Client: One feature stands out on this target, UPF0122 protein JM47_00055 from Ureaplasma diversum: its only tryptophan lies in the patch the nanobody covers, among helices rich in lysine and glutamate. Here are the two chains.
Target sequence: MQTLDNLLYWIELFDSYFNLLTKRQVEYFRLHFFDDLSFTEIAEHLNVSKAAAFDGVEKVKKLLLKYEAALNLTIKRMKREQLYLTIEDQELVAKLKELD
Starting nanobody: QVQLQESGGGLVQAGGSLRLSCTTSGLTSVLLTMSWFRQAPGEEREFVGAISTKDGSTDYADSVKGRFTISRDNAKNTFYLQMNSLKTEDTAVYYCAAAPIFPSRSADEYAYWGQGTQVTVSS

Predicted complex (target, then binder):
Amino acid sequence: MQTLDNLLYWIELFDSYFNLLTKRQVEYFRLHFFDDLSFTEIAEHLNVSKAAAFDGVEKVKKLLLKYEAALNLTIKRMKREQLYLTIEDQELVAKLKELD
Amino acid sequence: QVQLQESGGGLVQAGGSLRLSCTTSGLTSVLLTMSWFRQAPGEEREFVGAISTKDGSTDYADSVKGRFTISRDNAKNTFYLQMNSLKTEDTAVYYCAAAPIFPSRSADEYAYWGQGTQVTVSS
């Protein structure tokens, strides 16, 4: 249960910052978090050592936290989503989300 | 911006007590966990304890359980670390951290950190 919620948070961070990652870093993230590959499977897929696969994923996670600490884009979006739940006018919400 | 600020550190004799504060600002309604970590020179950050903002439940590292207590004052957006029966091995920089996730003992799960406050326990 807590593991699933933490997974969703990592995906939210990625959604905010993937354009700041290299193509290789995006690949590490997707293989690990979206495709649910083990580090052994990532290593085989990318033709790297298991240690390199582990380090590649860990580096991406650290970058996402660094960007979030500086920019706060993810936590601000989470707050906006909380506010949207209190708004009855769903056309207004859709317009506000276009600015997100 | 989410901002965290620790205060209350200082020099205290072994066996003494000290209360640290962490004041939070910005987007605090989204935060689900407030945690204390500490770091002694040359060591990695060590989990001290955490409190859930949802139900007030707490978790403590074995090394501090029974001696340290975390509490929260919602009206002031402040949470506290009460440290009793202090030992020289409690000497460290103490950091507060926060996240919009369930409590975690891993520092690598937290994006929002304070700048730290020094606690020195003399024998």
What holds them together at the outset?

Consultant: Numbering is sequential along each chain. That tryptophan is W10, near the binder's CDR3. In the starting model, binder P100 and I101 rest against target Y9, while F102 reaches Q2 and D5. Binder Y112 hydrogen-bonds to E68 and also touches I75. From CDR1, L27, V30 and L31 cover I75, with S29 hydrogen-bonded to K79. At the edge, framework residues Q1 and V2 hold N72. Keep in mind that every structure and every outcome we discuss is a model's computed prediction; no assay stands behind any of it.

Client: Take L31A/I101A, one mutation in CDR1 and one in CDR3. Is this variant predicted to bind more strongly than the running best, or more weakly?

Consultant: More weakly, by prediction, so the starting design stays. L31 loses its contact with target I75, and residue 101 goes from packing against N6 and Y9 to grazing D5 and N6. L27 also lets go of K76 and K79. Alanine's small side chain probably leaves too little surface to fill these spots, though the pair can't be separated.

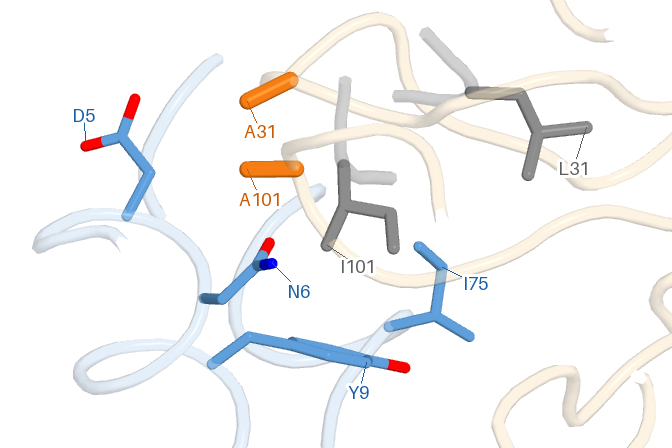
Close-up of L31A and I101A, with the old side chains in gray, the new ones in orange and target residues D5, N6, Y9 and I75 in blue. Dashes in these pictures mark polar contacts in a single prediction; some don't hold up in repeat predictions, and the text doesn't count them.

Client: Next, S29Y/Y112I. Would you classify it as affinity-enhancing, affinity-reducing or neutral toward the target?

Consultant: Affinity-reducing in the prediction, and by a large margin; it is not carried forward. The model finds no placement it trusts, so only the old contacts can be discussed: S29 with K79, and Y112 with E68 and I75. Isoleucine has no polar group to replace the tyrosine's hydrogen bond to E68, which may contribute. How much S29Y matters is unclear.

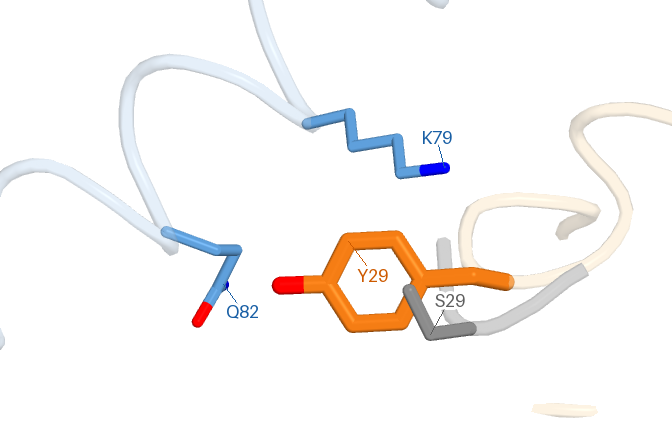
Close-up of S29Y beside target residues K79 and Q82.

Client: And P100V, in CDR3? Does it weaken or strengthen the predicted association?

Consultant: It weakens it greatly, according to the model, and the starting design remains the running best. P100 lies against target Y9 and M78, but the valine variant has no reliable pose. Both side chains are nonpolar, so greasiness alone doesn't account for the drop; losing proline's rigidity is a possible cause.

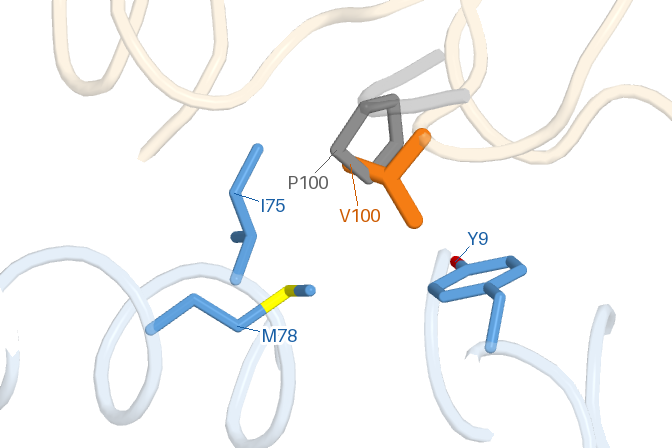
Close-up of P100V near target residues Y9, I75 and M78.

Client: Y110N/Y112F changes two CDR3 tyrosines. What is the predicted consequence for binding?

Consultant: Decline, and a steep one, so this variant is dropped. Y110 makes only faint contact with target L65, whereas Y112 hydrogen-bonds to E68 and lies against I75. Phenylalanine keeps the aromatic ring but lacks the hydroxyl, so the E68 bond can't be kept by that side chain. With no dependable pose and two mutations, the blame stays shared.

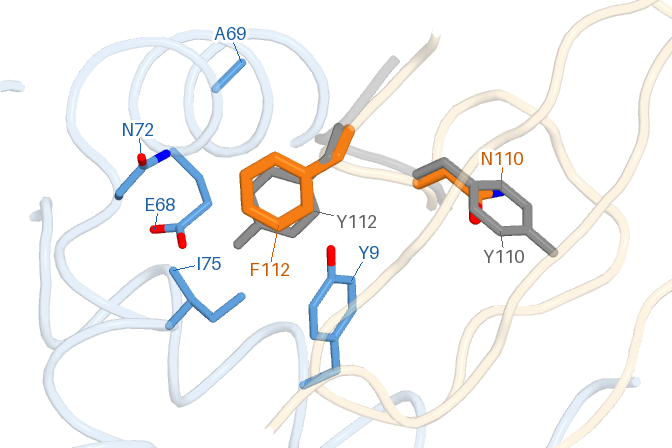
Close-up of Y110N and Y112F, with target residues Y9, E68, A69, N72 and I75.

Client: Should L31S/I101G be considered a gain-of-binding variant?

Consultant: No, it is predicted to lose binding, and heavily. The running best is unchanged. The original leucine touches I75 and the isoleucine covers N6 and Y9; the model offers no trustworthy replacement for either. Serine and glycine bring much less nonpolar surface, a plausible reason for the loss, but the two effects are not isolated.

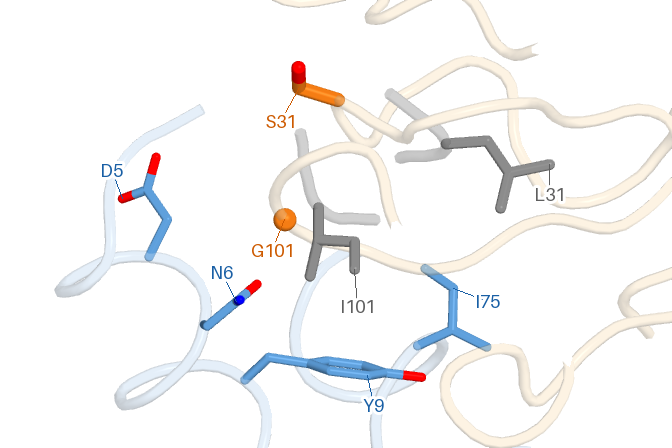
Close-up of L31S and I101G around target residues D5, N6, Y9 and I75.

Client: Now Y110H alone. Which describes it better, a stronger predicted binder than the running best or a weaker one?

Consultant: A far weaker one, in the model's view, and it is set aside. This is puzzling from the contacts, because Y110 only brushes target L65. No confident arrangement emerges for the histidine variant, so the interface itself doesn't explain the result.

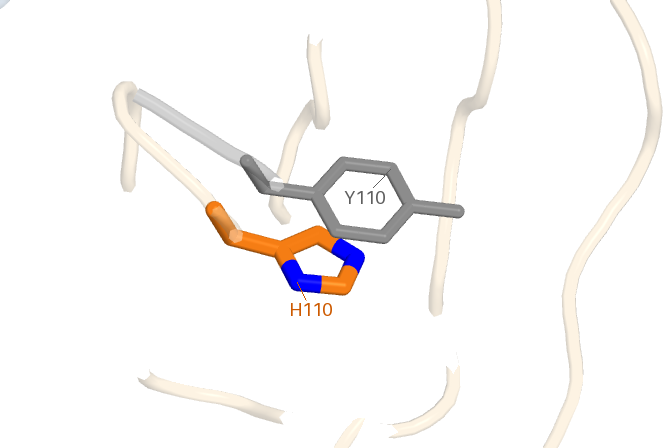
Close-up of Y110H, where no target residue is close enough to be drawn.

Client: How would you classify E109P, next door: affinity-enhancing, affinity-reducing or neutral?

Consultant: Affinity-reducing, with a large predicted loss; the starting design still stands. E109 has only light contact with target N6, W10 and L65 at this stage. Proline removes the acidic side chain and stiffens the backbone, either of which could hurt, and the model settles on no clear pose to tell them apart.

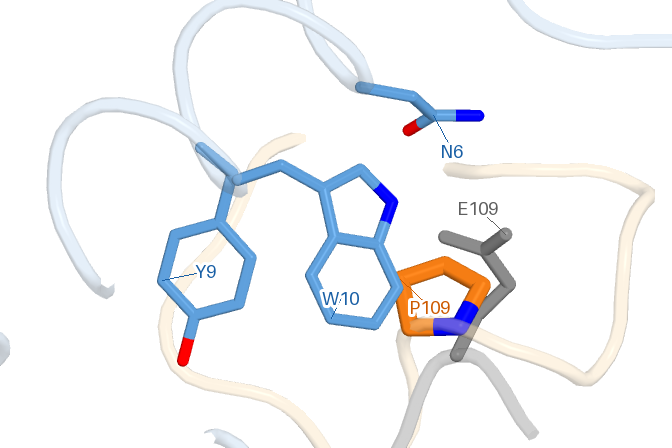
Close-up of E109P near target residues N6, Y9 and W10.

Client: Back in CDR1, does L27I/S29I weaken or strengthen the predicted association?

Consultant: It weakens it severely, so neither mutation is kept. L27 lies along I75, K76 and K79 of the target, and S29 hydrogen-bonds to K79. Isoleucine at 29 can't supply a side-chain hydrogen bond, a likely handicap. Still, the variant has no well-defined pose, and the effect of L27I alone is unknown.

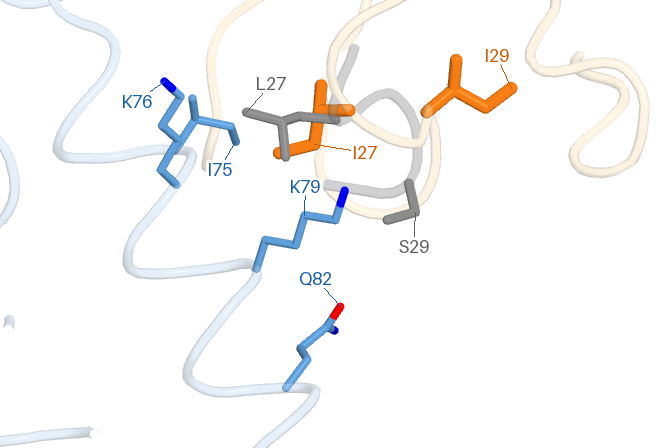
Close-up of L27I and S29I with target residues I75, K76, K79 and Q82.

Client: L31M is a mild-looking swap. What is its predicted binding consequence?

Consultant: Decline, again a large one, and the running best holds. L31 packs against target I75, and methionine is also nonpolar and of similar size. Simple chemistry therefore doesn't explain the drop, and the model gives no confident pose that would.

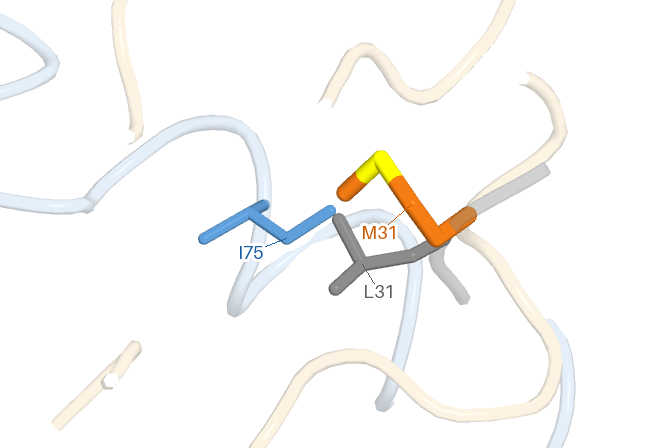
Close-up of L31M beside target residue I75.

Client: Should Y110F/Y112P count as a gain-of-binding variant?

Consultant: No; the prediction is a marked loss of binding, and the variant goes no further. Proline at 112 has neither the aromatic ring that lies against I75 nor the hydroxyl available to Y112, which hydrogen-bonds to E68. That may well matter, but Y110F comes along with it, and the placement is uncertain.

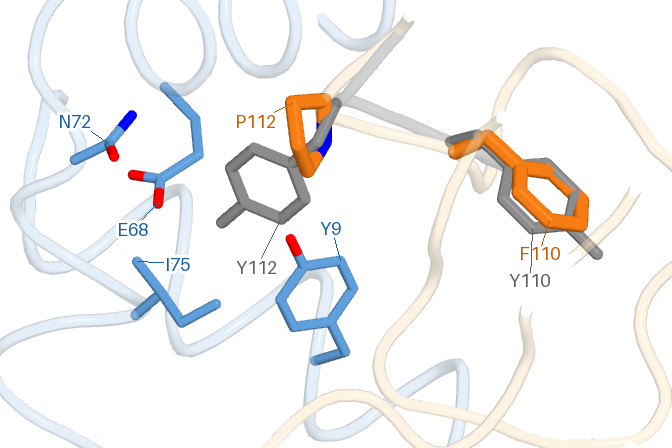
Close-up of Y110F and Y112P, laid onto the earlier design's pose, with target residues Y9, E68, N72 and I75.

Client: A111V adds a little bulk. Is it a stronger predicted binder than the running best, or a weaker one?

Consultant: A weaker one, by the model's ranking, though the drop is less severe than for many of the others. The starting design stays in place. A111 sits against target E68, and the larger valine may crowd that spot. This is tentative, since its pose is not reliable.

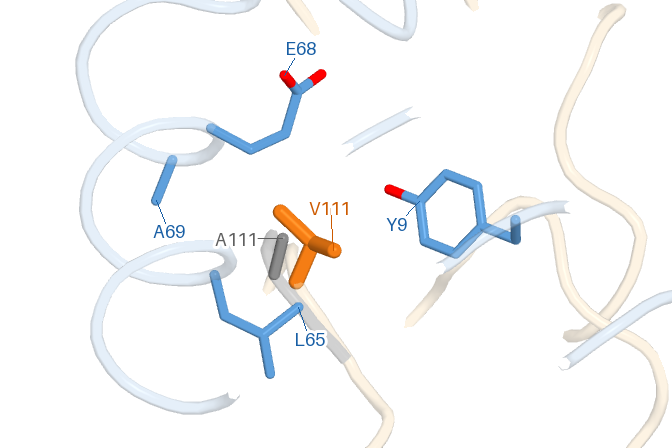
Close-up of A111V near target residues Y9, L65, E68 and A69.

Client: And Y110P: affinity-enhancing, affinity-reducing or neutral?

Consultant: Affinity-reducing, with a large predicted drop, so Y110 is retained. As with Y110H, the tyrosine's slight contact with L65 is too little to explain the result. It may support the loop's shape instead, but the model shows no firm pose to confirm that.

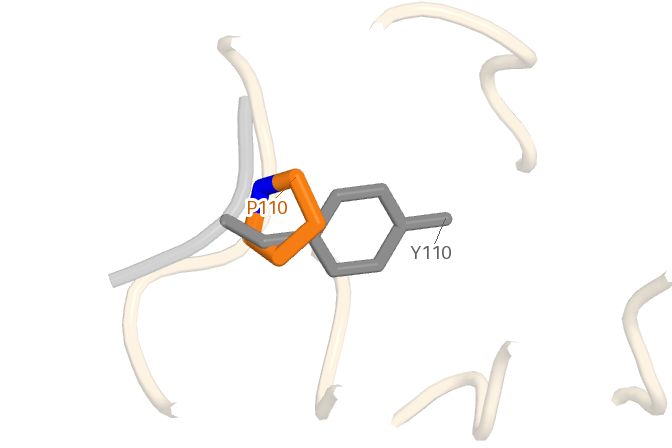
Close-up of Y110P, laid onto the earlier design's pose, with no target residue close enough to be drawn.

Client: Does D108L weaken or strengthen the predicted association?

Consultant: It strengthens it, and D108L becomes part of the running best. D108 sits near target E58, negative beside negative. L108 instead packs on K61 and K62, while its neighbor E109 gains a hydrogen bond to W10 and packs against it. Relief from the like charges is a reasonable explanation.

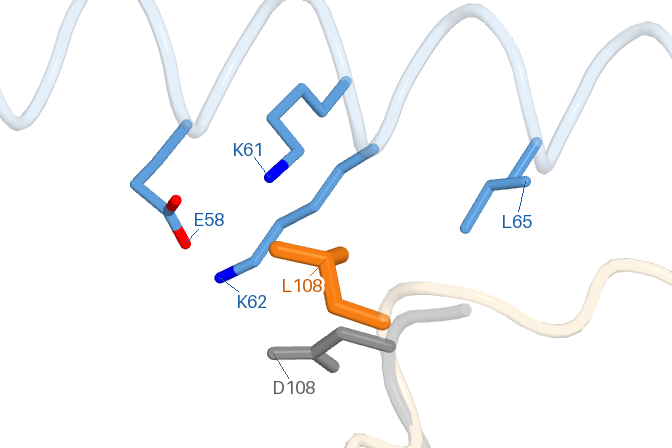
Close-up of D108L with target residues E58, K61, K62 and L65.

Client: On that new background, what does L27E do to predicted binding?

Consultant: Improvement, so it too is carried forward. E27 touches the same target residues as L27 did: I75, K76 and K79. Its negative charge should suit the two lysines better. Nearby, S29 gains hydrogen bonds to Q82 and P100 reaches I75, while L31 gives up its contact with I75.

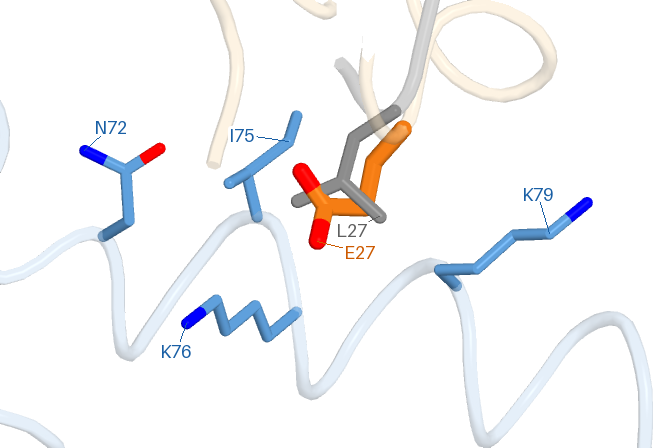
Close-up of L27E near target residues N72, I75, K76 and K79.

Client: Should I101T/F102S be considered a gain-of-binding variant?

Consultant: Yes, it is predicted to gain binding, and both mutations join the running best. T101 keeps the contacts with N6 and Y9. F102 packs on Q2 and D5, with its backbone hydrogen-bonded to N6; S102 gives up that packing and hydrogen-bonds to D5, including through its backbone. Y112 also gains a hydrogen bond to Y9. A small polar residue plausibly suits acidic D5 better than a phenyl ring, but the pair shares the credit.

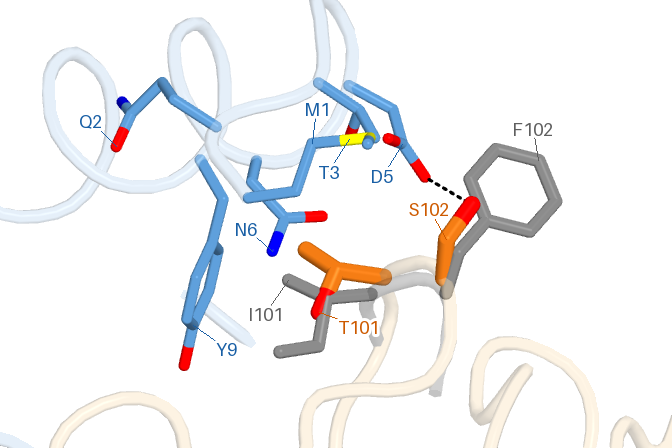
Close-up of I101T and F102S among target residues M1, Q2, T3, D5, N6 and Y9.

Client: Y112M tests that tyrosine alone. Stronger predicted binder than the running best, or weaker?

Consultant: Much weaker, by prediction, and Y112 stays. It now hydrogen-bonds to both Y9 and E68 and packs on E68 and I75. Methionine has no hydroxyl to maintain those bonds, a likely part of the loss, although the variant's own pose is unresolved.

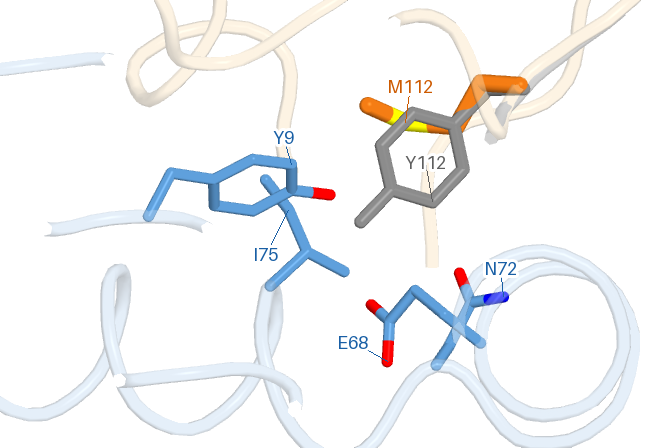
Close-up of Y112M, laid onto the earlier design's pose, with target residues Y9, E68, N72 and I75.

Client: What about E27L: affinity-enhancing, affinity-reducing or neutral?

Consultant: Affinity-reducing, in the prediction, so E27 is kept. L27 still touches I75, K76 and K79, and L31 regains I75. But S29 loses its backbone hydrogen bond to Q82, and P100 no longer packs on I75. Losing the negative charge beside two lysines fits the result.

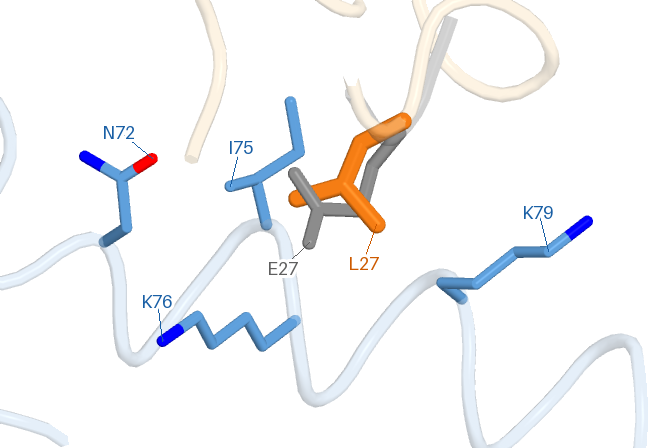
Close-up of E27L with target residues N72, I75, K76 and K79.

Client: Which design is the overall best, then?

Consultant: The one combining D108L, L27E and I101T/F102S, which is predicted to bind far better than the start.
Final nanobody: QVQLQESGGGLVQAGGSLRLSCTTSGETSVLLTMSWFRQAPGEEREFVGAISTKDGSTDYADSVKGRFTISRDNAKNTFYLQMNSLKTEDTAVYYCAAAPTSPSRSALEYAYWGQGTQVTVSS

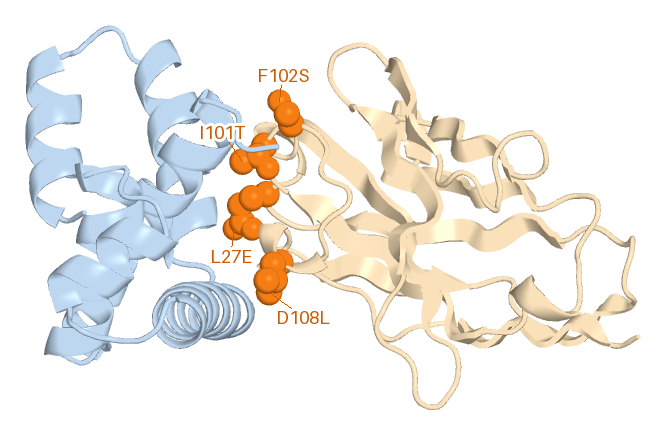
The whole final complex, target in pale blue and binder in pale orange, with the side chains that differ from the start shown as orange spheres.

Client: So what does this target want from a binder?

Consultant: The predictions favor a CDR3 that keeps Y112, whose ring and hydroxyl serve I75, E68 and Y9; every replacement tried there fares far worse, though only methionine is tested alone. They also favor P100 against Y9 and M78, and small A111 beside E68. E109 is worth keeping: in the final model it bonds with N6 and W10 and forms a salt bridge with K61. At 108, a nonpolar side chain near K62 and L65 is preferred to an acid facing E58.

Client: And the rest?

Consultant: At 101 and 102, threonine and serine suit N6, Y9 and D5 as a pair; their separate contributions are unknown. In CDR1, an acid at 27 beside K76 and K79 is favored over leucine in both directions tested. S29 looks worth keeping for K79 and Q82, but its replacements are only tried alongside other mutations. Y110 and L31 call for caution: even single swaps there are predicted to be costly, for reasons the contacts don't reveal. Above all, avoid placing negative charge against E58, or giving up the tyrosine at 112.